Client: The target is a protein-tyrosine-phosphatase from Lactobacillales, possibly just one domain of it. Its sequence is: MIVHPERNAHFREDPNHLLPFLDMGCLAQLTAPSYVGVFGKDIQKTAKTMVKHNLVQMAASDAHGVSKRTFYLKECYKQIGKDFGKEKVVQMKQVAKDLINGDEISYPVYEEVKKKKFGLF

The starting design is a 79-residue minibinder: SEKERFEEEYEELAEQKREKGGNPELALKLFELMDEIDESEELSEEEKRRFFRRLFRLAKEMARAYRRARRERRRRRNQ

The two are predicted to dock like this:
Amino acid sequence: MIVHPERNAHFREDPNHLLPFLDMGCLAQLTAPSYVGVFGKDIQKTAKTMVKHNLVQMAASDAHGVSKRTFYLKECYKQIGKDFGKEKVVQMKQVAKDLINGDEISYPVYEEVKKKKFGLF
Amino acid sequence: SEKERFEEEYEELAEQKREKGGNPELALKLFELMDEIDESEELSEEEKRRFFRRLFRLAKEMARAYRRARRERRRRRNQ
Repeated sequence: MIVHPERNAHFREDPNHLLPFLDMGCLAQLTAPSYVGVFGKDIQKTAKTMVKHNLVQMAASDAHGVSKRTFYLKECYKQIGKDFGKEKVVQMKQVAKDLINGDEISYPVYEEVKKKKFGLF
Repeated sequence: SEKERFEEEYEELAEQKREKGGNPELALKLFELMDEIDESEELSEEEKRRFFRRLFRLAKEMARAYRRARRERRRRRNQ
């Protein structure tokens, strides 16, 4: 339902701005090119943070035209597996499967992104 | 102008929140408005930040209303 929140400047500034939407039962999907760096490092960093904290529940390959359904999506999940483990990948793929099948979707527990205090700043 | 249109959309969402509380459909409309504002070329960055603060506050109010309504439905079913 919510698509590519990592590409919105305000959600990049503070990913916790997604929390009220998730609290209301919205799903959020990452676009796979964001995770692999197609749109630059700032968007990639945000995508990784959102996956780490379960602020996005699945990945999608493309929102427009005939999807190259496997190209970025495979690489995205491969990198998520390296970053956060195979279980995260299995969970995200299960959400996508449940959505396609019209099954009840089990939401992973999402977490607030904790803001670090800088020592001197 | 886009600013006037965004203001009208905000007021409509606020009205619907007062009538229905929070729900996923209303939350999605709010997100879409935030996305349109982020992409606007007519608004200054300061105007975008002002809109975003108002919209995020509304999102939090919707989420609070949504959770309250869920608790009330659960409680009444158990009676």

What is the site like?

Consultant: The target offers a hydrophobic patch made of I2, F11, P20, F21 and M24, bordered by the polar N8, H10, H17 and D23. The binder meets it with helices 2 and 3. All structures and binding effects here are computed estimates, and none has been tested by experiment. Each trial mutates the best design so far, which I call the parent sequence.

Client: The first trial is M34->F in helix 2, where the methionine rests against target F21. Does this variant represent an improvement in predicted binding?

Consultant: No, a regression, so the parent sequence stands. The phenylalanine reaches target H10 and F11 as well as F21. Touching more residues need not mean fitting better, and these contacts don't explain the loss.

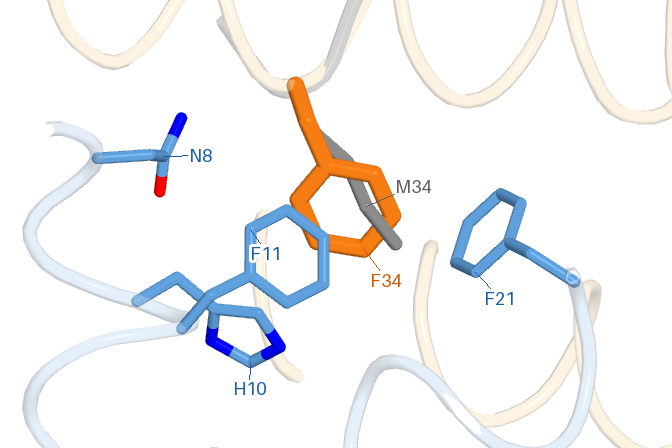
M34->F beside target N8, H10, F11 and F21, with the old side chain gray, the new one orange and target residues blue. In every panel, a dashed line is a polar contact in that particular model; the text follows the consensus of the predictions, so the two can differ.

Client: Binder M62, in helix 3, lies against target M24. Does M62->Q make the binder less effective in the model?

Consultant: Yes, far less effective, and it is dropped. Glutamine still meets target M24, but binder A63 loses its contact there, while binder P24 and A27 pick up target G25 and F21. A polar amide is probably a poor partner for that greasy methionine.

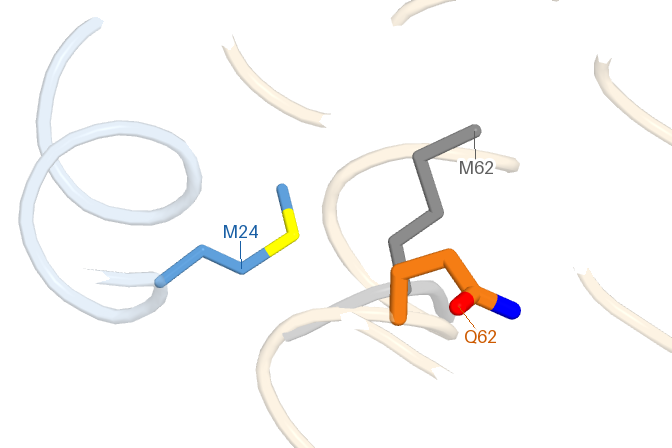
M62->Q with target M24.

Client: Binder D35, in helix 2, only grazes target H4 and N8. Can you tell me whether D35->Q improves affinity?

Consultant: Yes, predicted affinity improves, and Q35 enters the parent sequence. It hydrogen-bonds to target N8 and the backbone of V3. Glutamine is longer than aspartate and can donate hydrogen bonds as well as accept them, which likely lets it engage this polar edge.

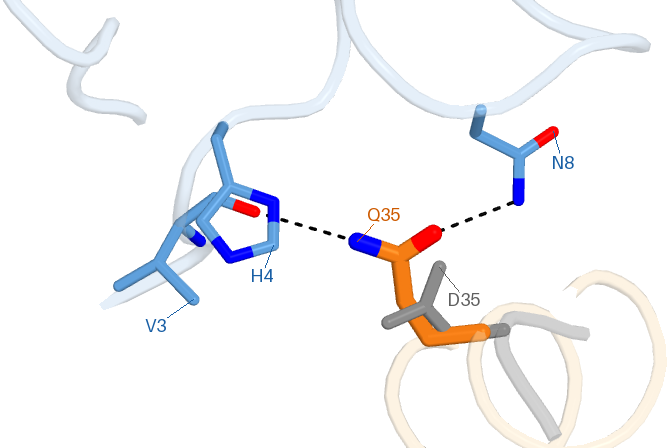
D35->Q with target V3, H4 and N8.

Client: Binder L30, in helix 2, touches target F21. Is L30->M an improvement?

Consultant: No, a predicted regression, so leucine stays. Methionine touches the same ring. Its more flexible chain may cost more to hold in place, but the contacts show no clear cause.

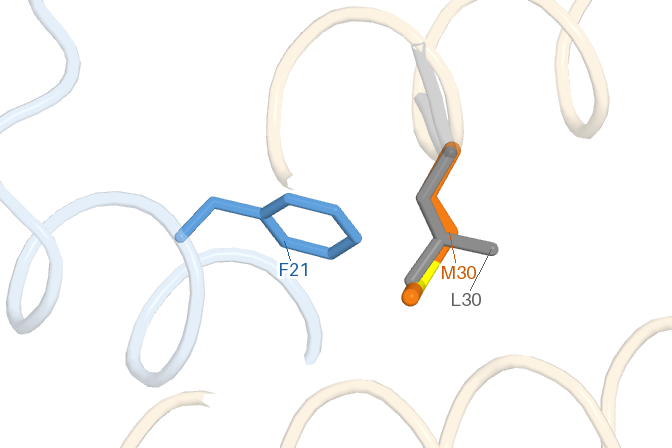
L30->M with target F21.

Client: Binder F56, in helix 3, leans on target H17 and P20. Does F56->Q render the binder less effective?

Consultant: No, more effective by prediction, and Q56 is carried forward. It sits against target H10 and H17, hydrogen-bonding to H10 and the backbone of H17. Binder M34 also gains contact with H10 and a backbone hydrogen bond to target N8, though binder F52 leaves H17. The histidines seem to suit a hydrogen-bonding partner better than a plain ring.

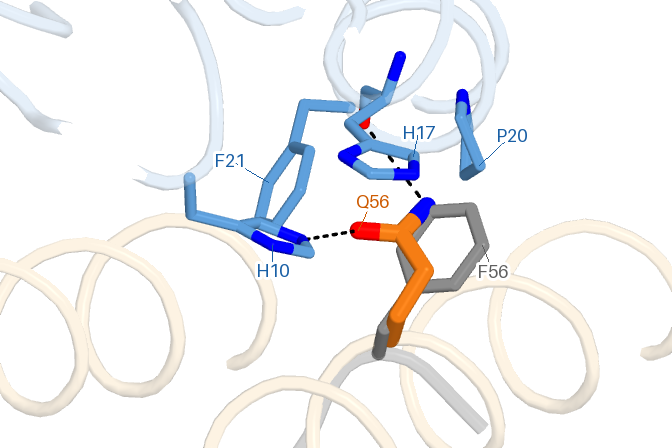
F56->Q with target H10, H17, P20 and F21.

Client: Next come M34->F and A63->P together. M34 now touches target H10, F11 and F21, with its backbone bonded to N8, while A63 in helix 3 touches target P20 and M24. Does the pair improve affinity?

Consultant: No, computed affinity drops, and neither is kept. F34 retains the methionine's contacts, and P63 adds target D23, which binder Y66 loses. Binder A27 and L28 also gain contacts. Proline lacks the backbone hydrogen a helix needs and may strain helix 3, but this trial can't separate the two mutations.

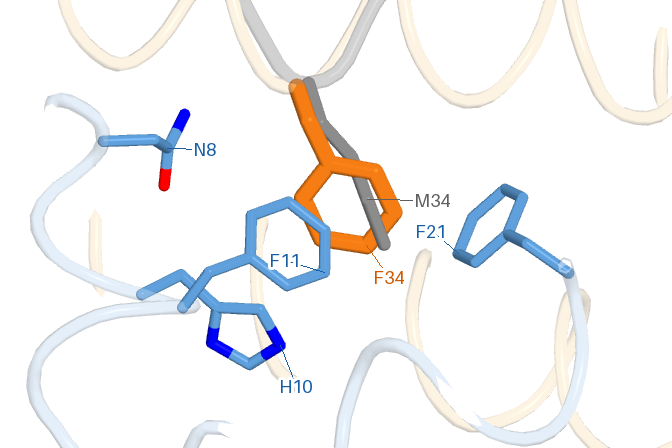
M34->F with target N8, H10, F11 and F21.

Client: In helix 3, binder A59 touches target F21, and binder Y66 touches target D23 and M24. Does A59->D with Y66->M represent an improvement?

Consultant: No, a large predicted regression, and both are discarded. The model can't place this binder on the target reliably, so there are no new contacts to interpret. Burying a negative charge beside target F21 is a plausible cause, though the mutations come as a pair.

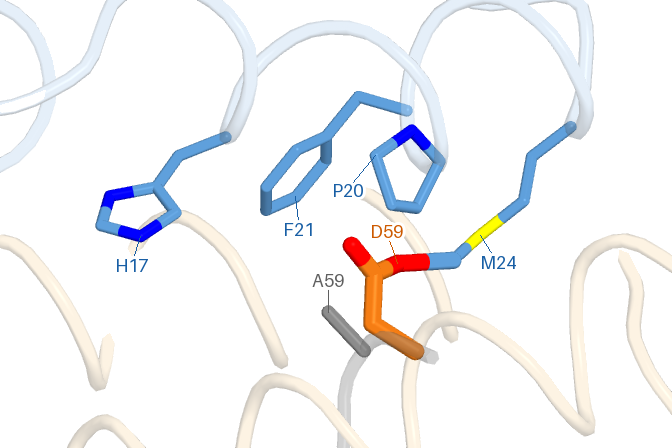
A59->D with target H17, P20, F21 and M24.

Client: Binder F31, in helix 2, nestles among target I2, P5, F11 and F21, and Y66 still meets target D23 and M24. Do F31->H and Y66->R make the binder less effective?

Consultant: No, about equally effective in the model, so the parent sequence is unchanged. H31 keeps target I2, F11 and F21 but not P5, and R66 keeps only M24. Binder L28 gains target M1 and C26, while binder A63 loses target M24. Histidine's flat ring may stand in for phenylalanine, although opposing effects could also cancel.

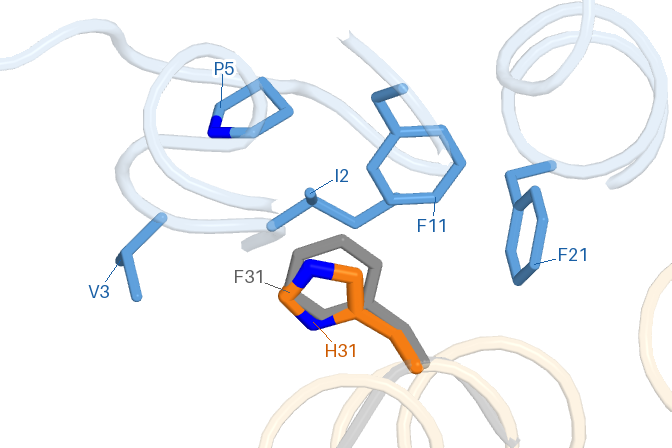
F31->H with target I2, V3, P5, F11 and F21.

Client: Y66->W alone replaces that tyrosine lying on target D23 and M24. Does it improve affinity?

Consultant: No, expected affinity is steady, and tyrosine remains. Tryptophan covers target M24 and hydrogen-bonds to the backbone of D23. That bond may simply replace one with water, for little net gain.

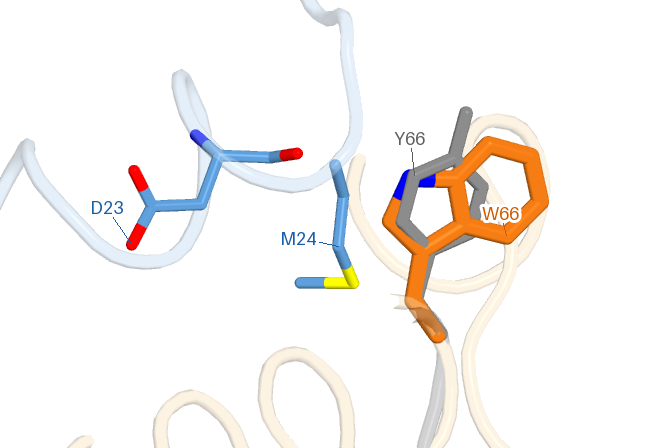
Y66->W with target D23 and M24.

Client: F31->K removes the ring that sits among target I2, P5, F11 and F21. Is that variant an improvement?

Consultant: No, modelled binding regresses, and F31 stays. Lysine still reaches target I2, F11 and F21, but two hydrogen bonds go: binder M34 to target N8, and binder Q35 to target V3. A flexible, charged chain probably suits this hydrophobic cluster poorly and unsettles its neighbours.

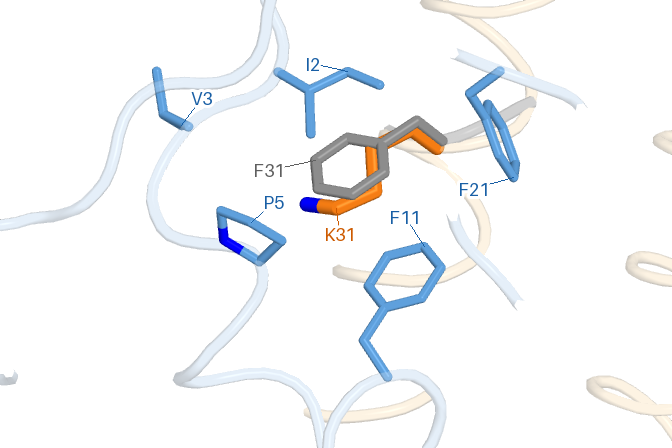
F31->K with target I2, V3, P5, F11 and F21.

Client: L30->S shortens the side chain resting on target F21. Does it render the binder less effective?

Consultant: No, it is predicted to be about as effective, and the parent sequence keeps leucine. Serine hardly reaches F21, so that contact looks dispensable. The earlier loss with methionine then seems specific to that side chain.

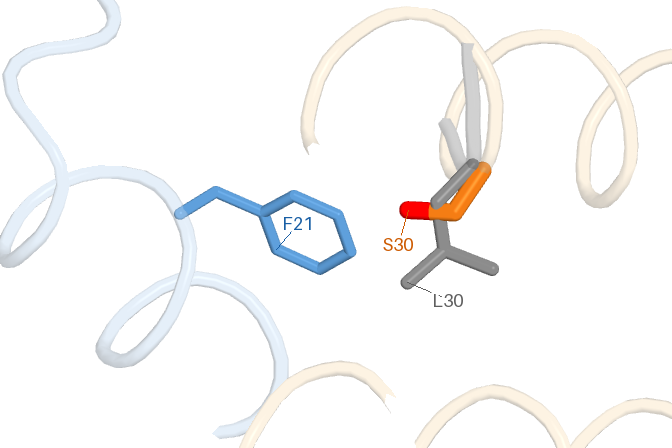
L30->S with target F21.

Client: M34->F appears alone again, now alongside Q35 and Q56. The methionine touches target H10, F11 and F21, and its backbone bonds to N8. Does affinity improve?

Consultant: No, predicted affinity holds steady, so M34 remains. Phenylalanine preserves those contacts, and binder L28 gains target M1 and C26. The same mutation hurts in the starting design, so its effect appears to depend on its surroundings. This also points to A63->P as the likely liability in the earlier pair, which has this same parent sequence.

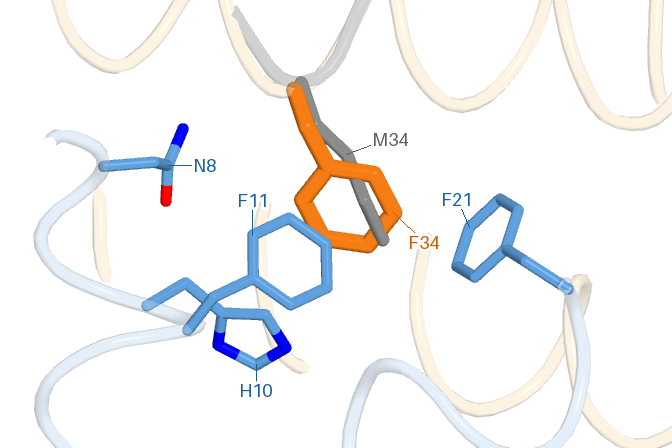
M34->F with target N8, H10, F11 and F21.

Client: Binder R67, in helix 3, forms a salt bridge with target D23. Does R67->K represent an improvement?

Consultant: No, computed binding is neither better nor worse, and arginine stays. Lysine lies against D23 and keeps the salt bridge, so either positive side chain seems to serve.

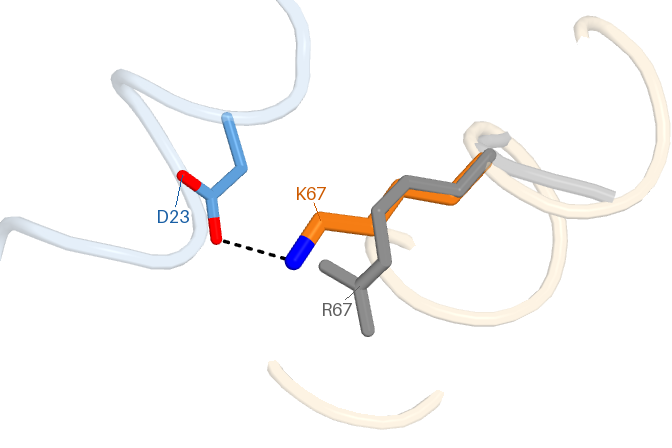
R67->K with target D23.

Client: Binder P24, in helix 2, only brushes target M24 and C26, and binder A59 touches target F21. Do P24->Q and A59->L make the binder less effective?

Consultant: No, more effective in the model, and both join the parent sequence. Binder Q24 hydrogen-bonds to the backbone of target M24 and lies along G25 and C26, while L59 spans target P20 and F21. Binder A27 gains target F21 and L28 gains target M1, though F31 loses target P5 and Y66 loses target D23. Leucine plausibly fills spare hydrophobic space while glutamine secures the edge, but neither can be credited alone.

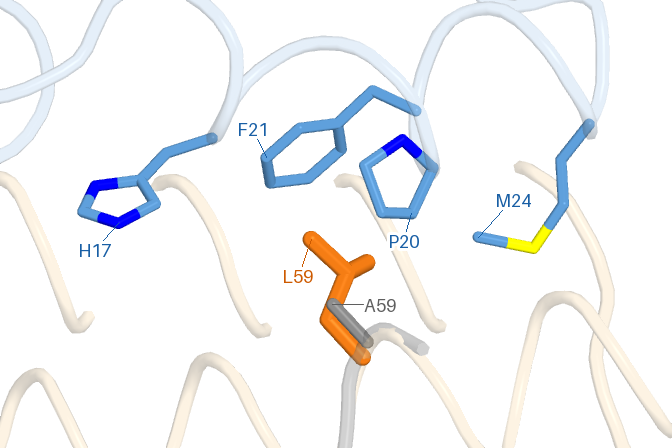
A59->L with target H17, P20, F21 and M24.

Client: Binder Y66 now rests only on target M24. Can you tell me whether Y66->M improves affinity?

Consultant: No, modelled affinity is steady, and the mutation isn't adopted. Methionine keeps the M24 contact. Its harmlessness here suggests that A59->D drives the large loss when the two are paired, although the parent sequence differs.

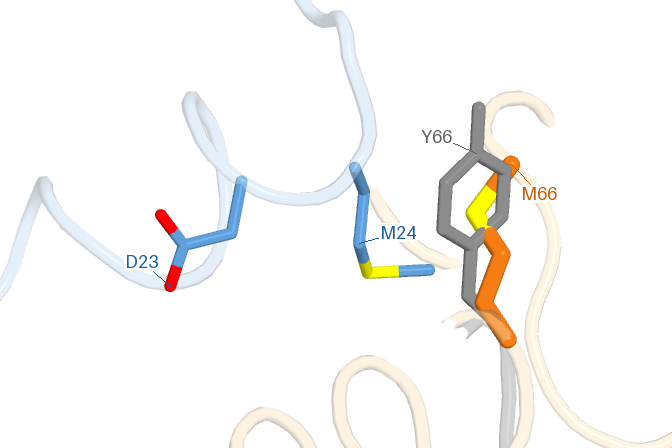
Y66->M with target D23 and M24.

Client: Binder D38, in helix 2, touches target N8 and hydrogen-bonds to the backbone of A9. Binder Q56 hydrogen-bonds to target H10 and H17. Is D38->L with Q56->L an improvement?

Consultant: No, a predicted regression, so both polar residues stay. L38 touches target N8 and L56 touches H17, but their hydrogen bonds are gone. Binder Q24 and M34 lose theirs too, despite new contacts from binder L28 and F52. This border probably needs polar partners, though each mutation's share is unknown.

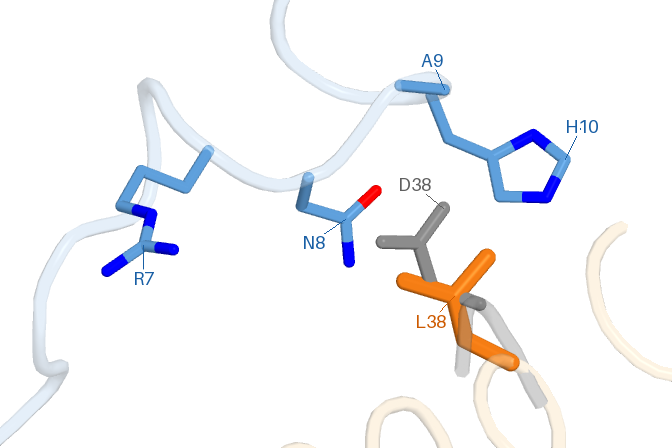
D38->L with target R7, N8, A9 and H10.

Client: Y66->L replaces the tyrosine on target M24 with a smaller, branched chain. Does it leave the binder less effective?

Consultant: No, about equally effective by prediction, so the parent sequence stands. Leucine also reaches M24, a contact that apparently needs no particular shape.

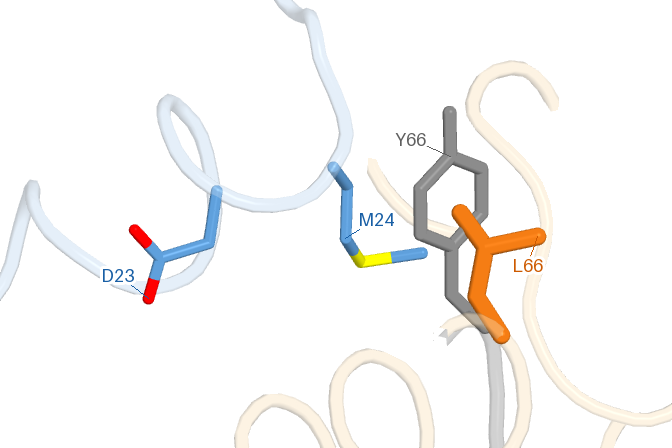
Y66->L with target D23 and M24.

Client: Binder L59 sits against target P20 and F21. Does L59->F improve affinity?

Consultant: No, predicted affinity drops sharply, and leucine is retained. Phenylalanine touches the same pair, but binder M34 loses target F21 and L28 loses target I2, while F31 regains target P5. The rigid ring is probably too bulky for this space and shifts helix 2 on the target.

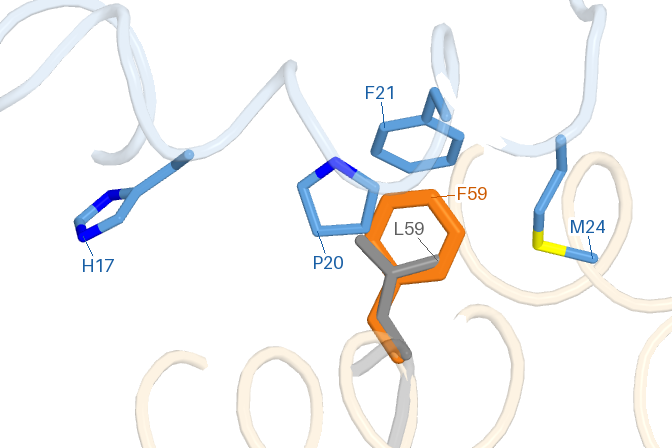
L59->F with target H17, P20, F21 and M24.

Client: Binder F31 now touches target I2, V3, F11 and F21. Does F31->Y represent an improvement?

Consultant: No, expected binding is neither better nor worse, and F31 stays. Tyrosine keeps target I2, F11 and F21 and hydrogen-bonds to the backbone of V3, but binder Q35 loses its own bond there. One bond seems to be traded for another.

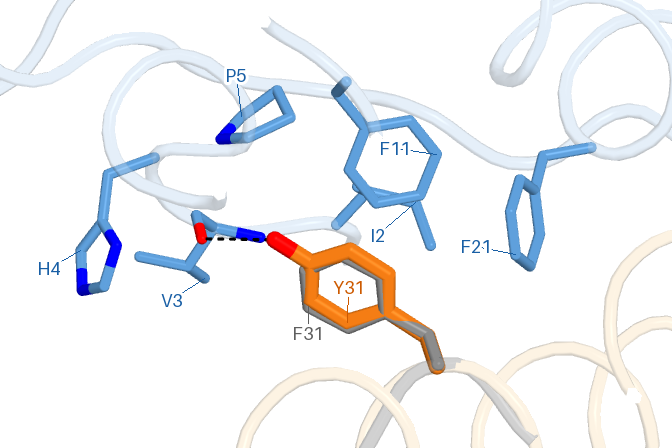
F31->Y with target I2, V3, H4, P5, F11 and F21.

Client: Which design is best overall?

Consultant: The one carrying P24->Q, D35->Q, F56->Q and A59->L. Its predicted binding is far better than the starting design's, and its interface is modelled with confidence. Its sequence is: SEKERFEEEYEELAEQKREKGGNQELALKLFELMQEIDESEELSEEEKRRFFRRLQRLLKEMARAYRRARRERRRRRNQ

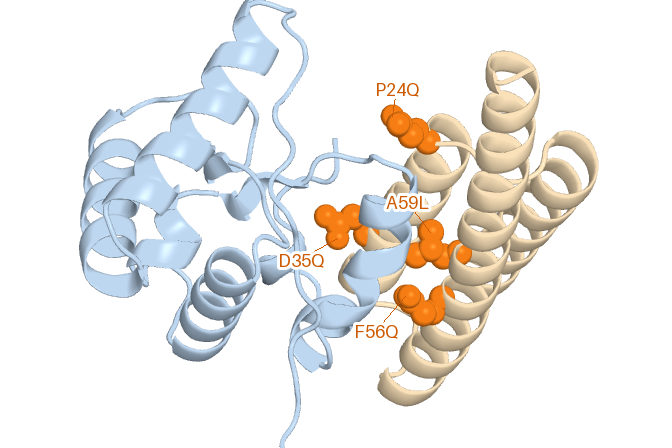
The final complex, with the target pale blue, the binder pale orange and side chains that differ from the start as orange spheres.

Client: What does this target want from a binder?

Consultant: The predictions favor a well-fitted hydrophobic centre with hydrogen bonds around it. In the centre, binder position 31 suits a ring against target I2, F11 and F21, and phenylalanine offers no gain over methionine at 34. Leucine at 59 covers target P20 and F21, while binder M62 and A63 cover target M24.

Around that, they favor glutamine at 35 for target V3 and N8, and at 56 for target H10 and H17, each supported by a single mutation. Binder Q24 and D38 hydrogen-bond to the target's backbone, though their evidence comes only from paired mutations. Arginine or lysine at 67 can pair with target D23. Position 66 tolerates varied side chains, and position 30 accepts serine but fares worse with methionine.

The predictions argue against lysine at 31, glutamine at 62, phenylalanine at 59 and leucines at 38 and 56 together, and probably also against aspartate at 59 and proline at 63.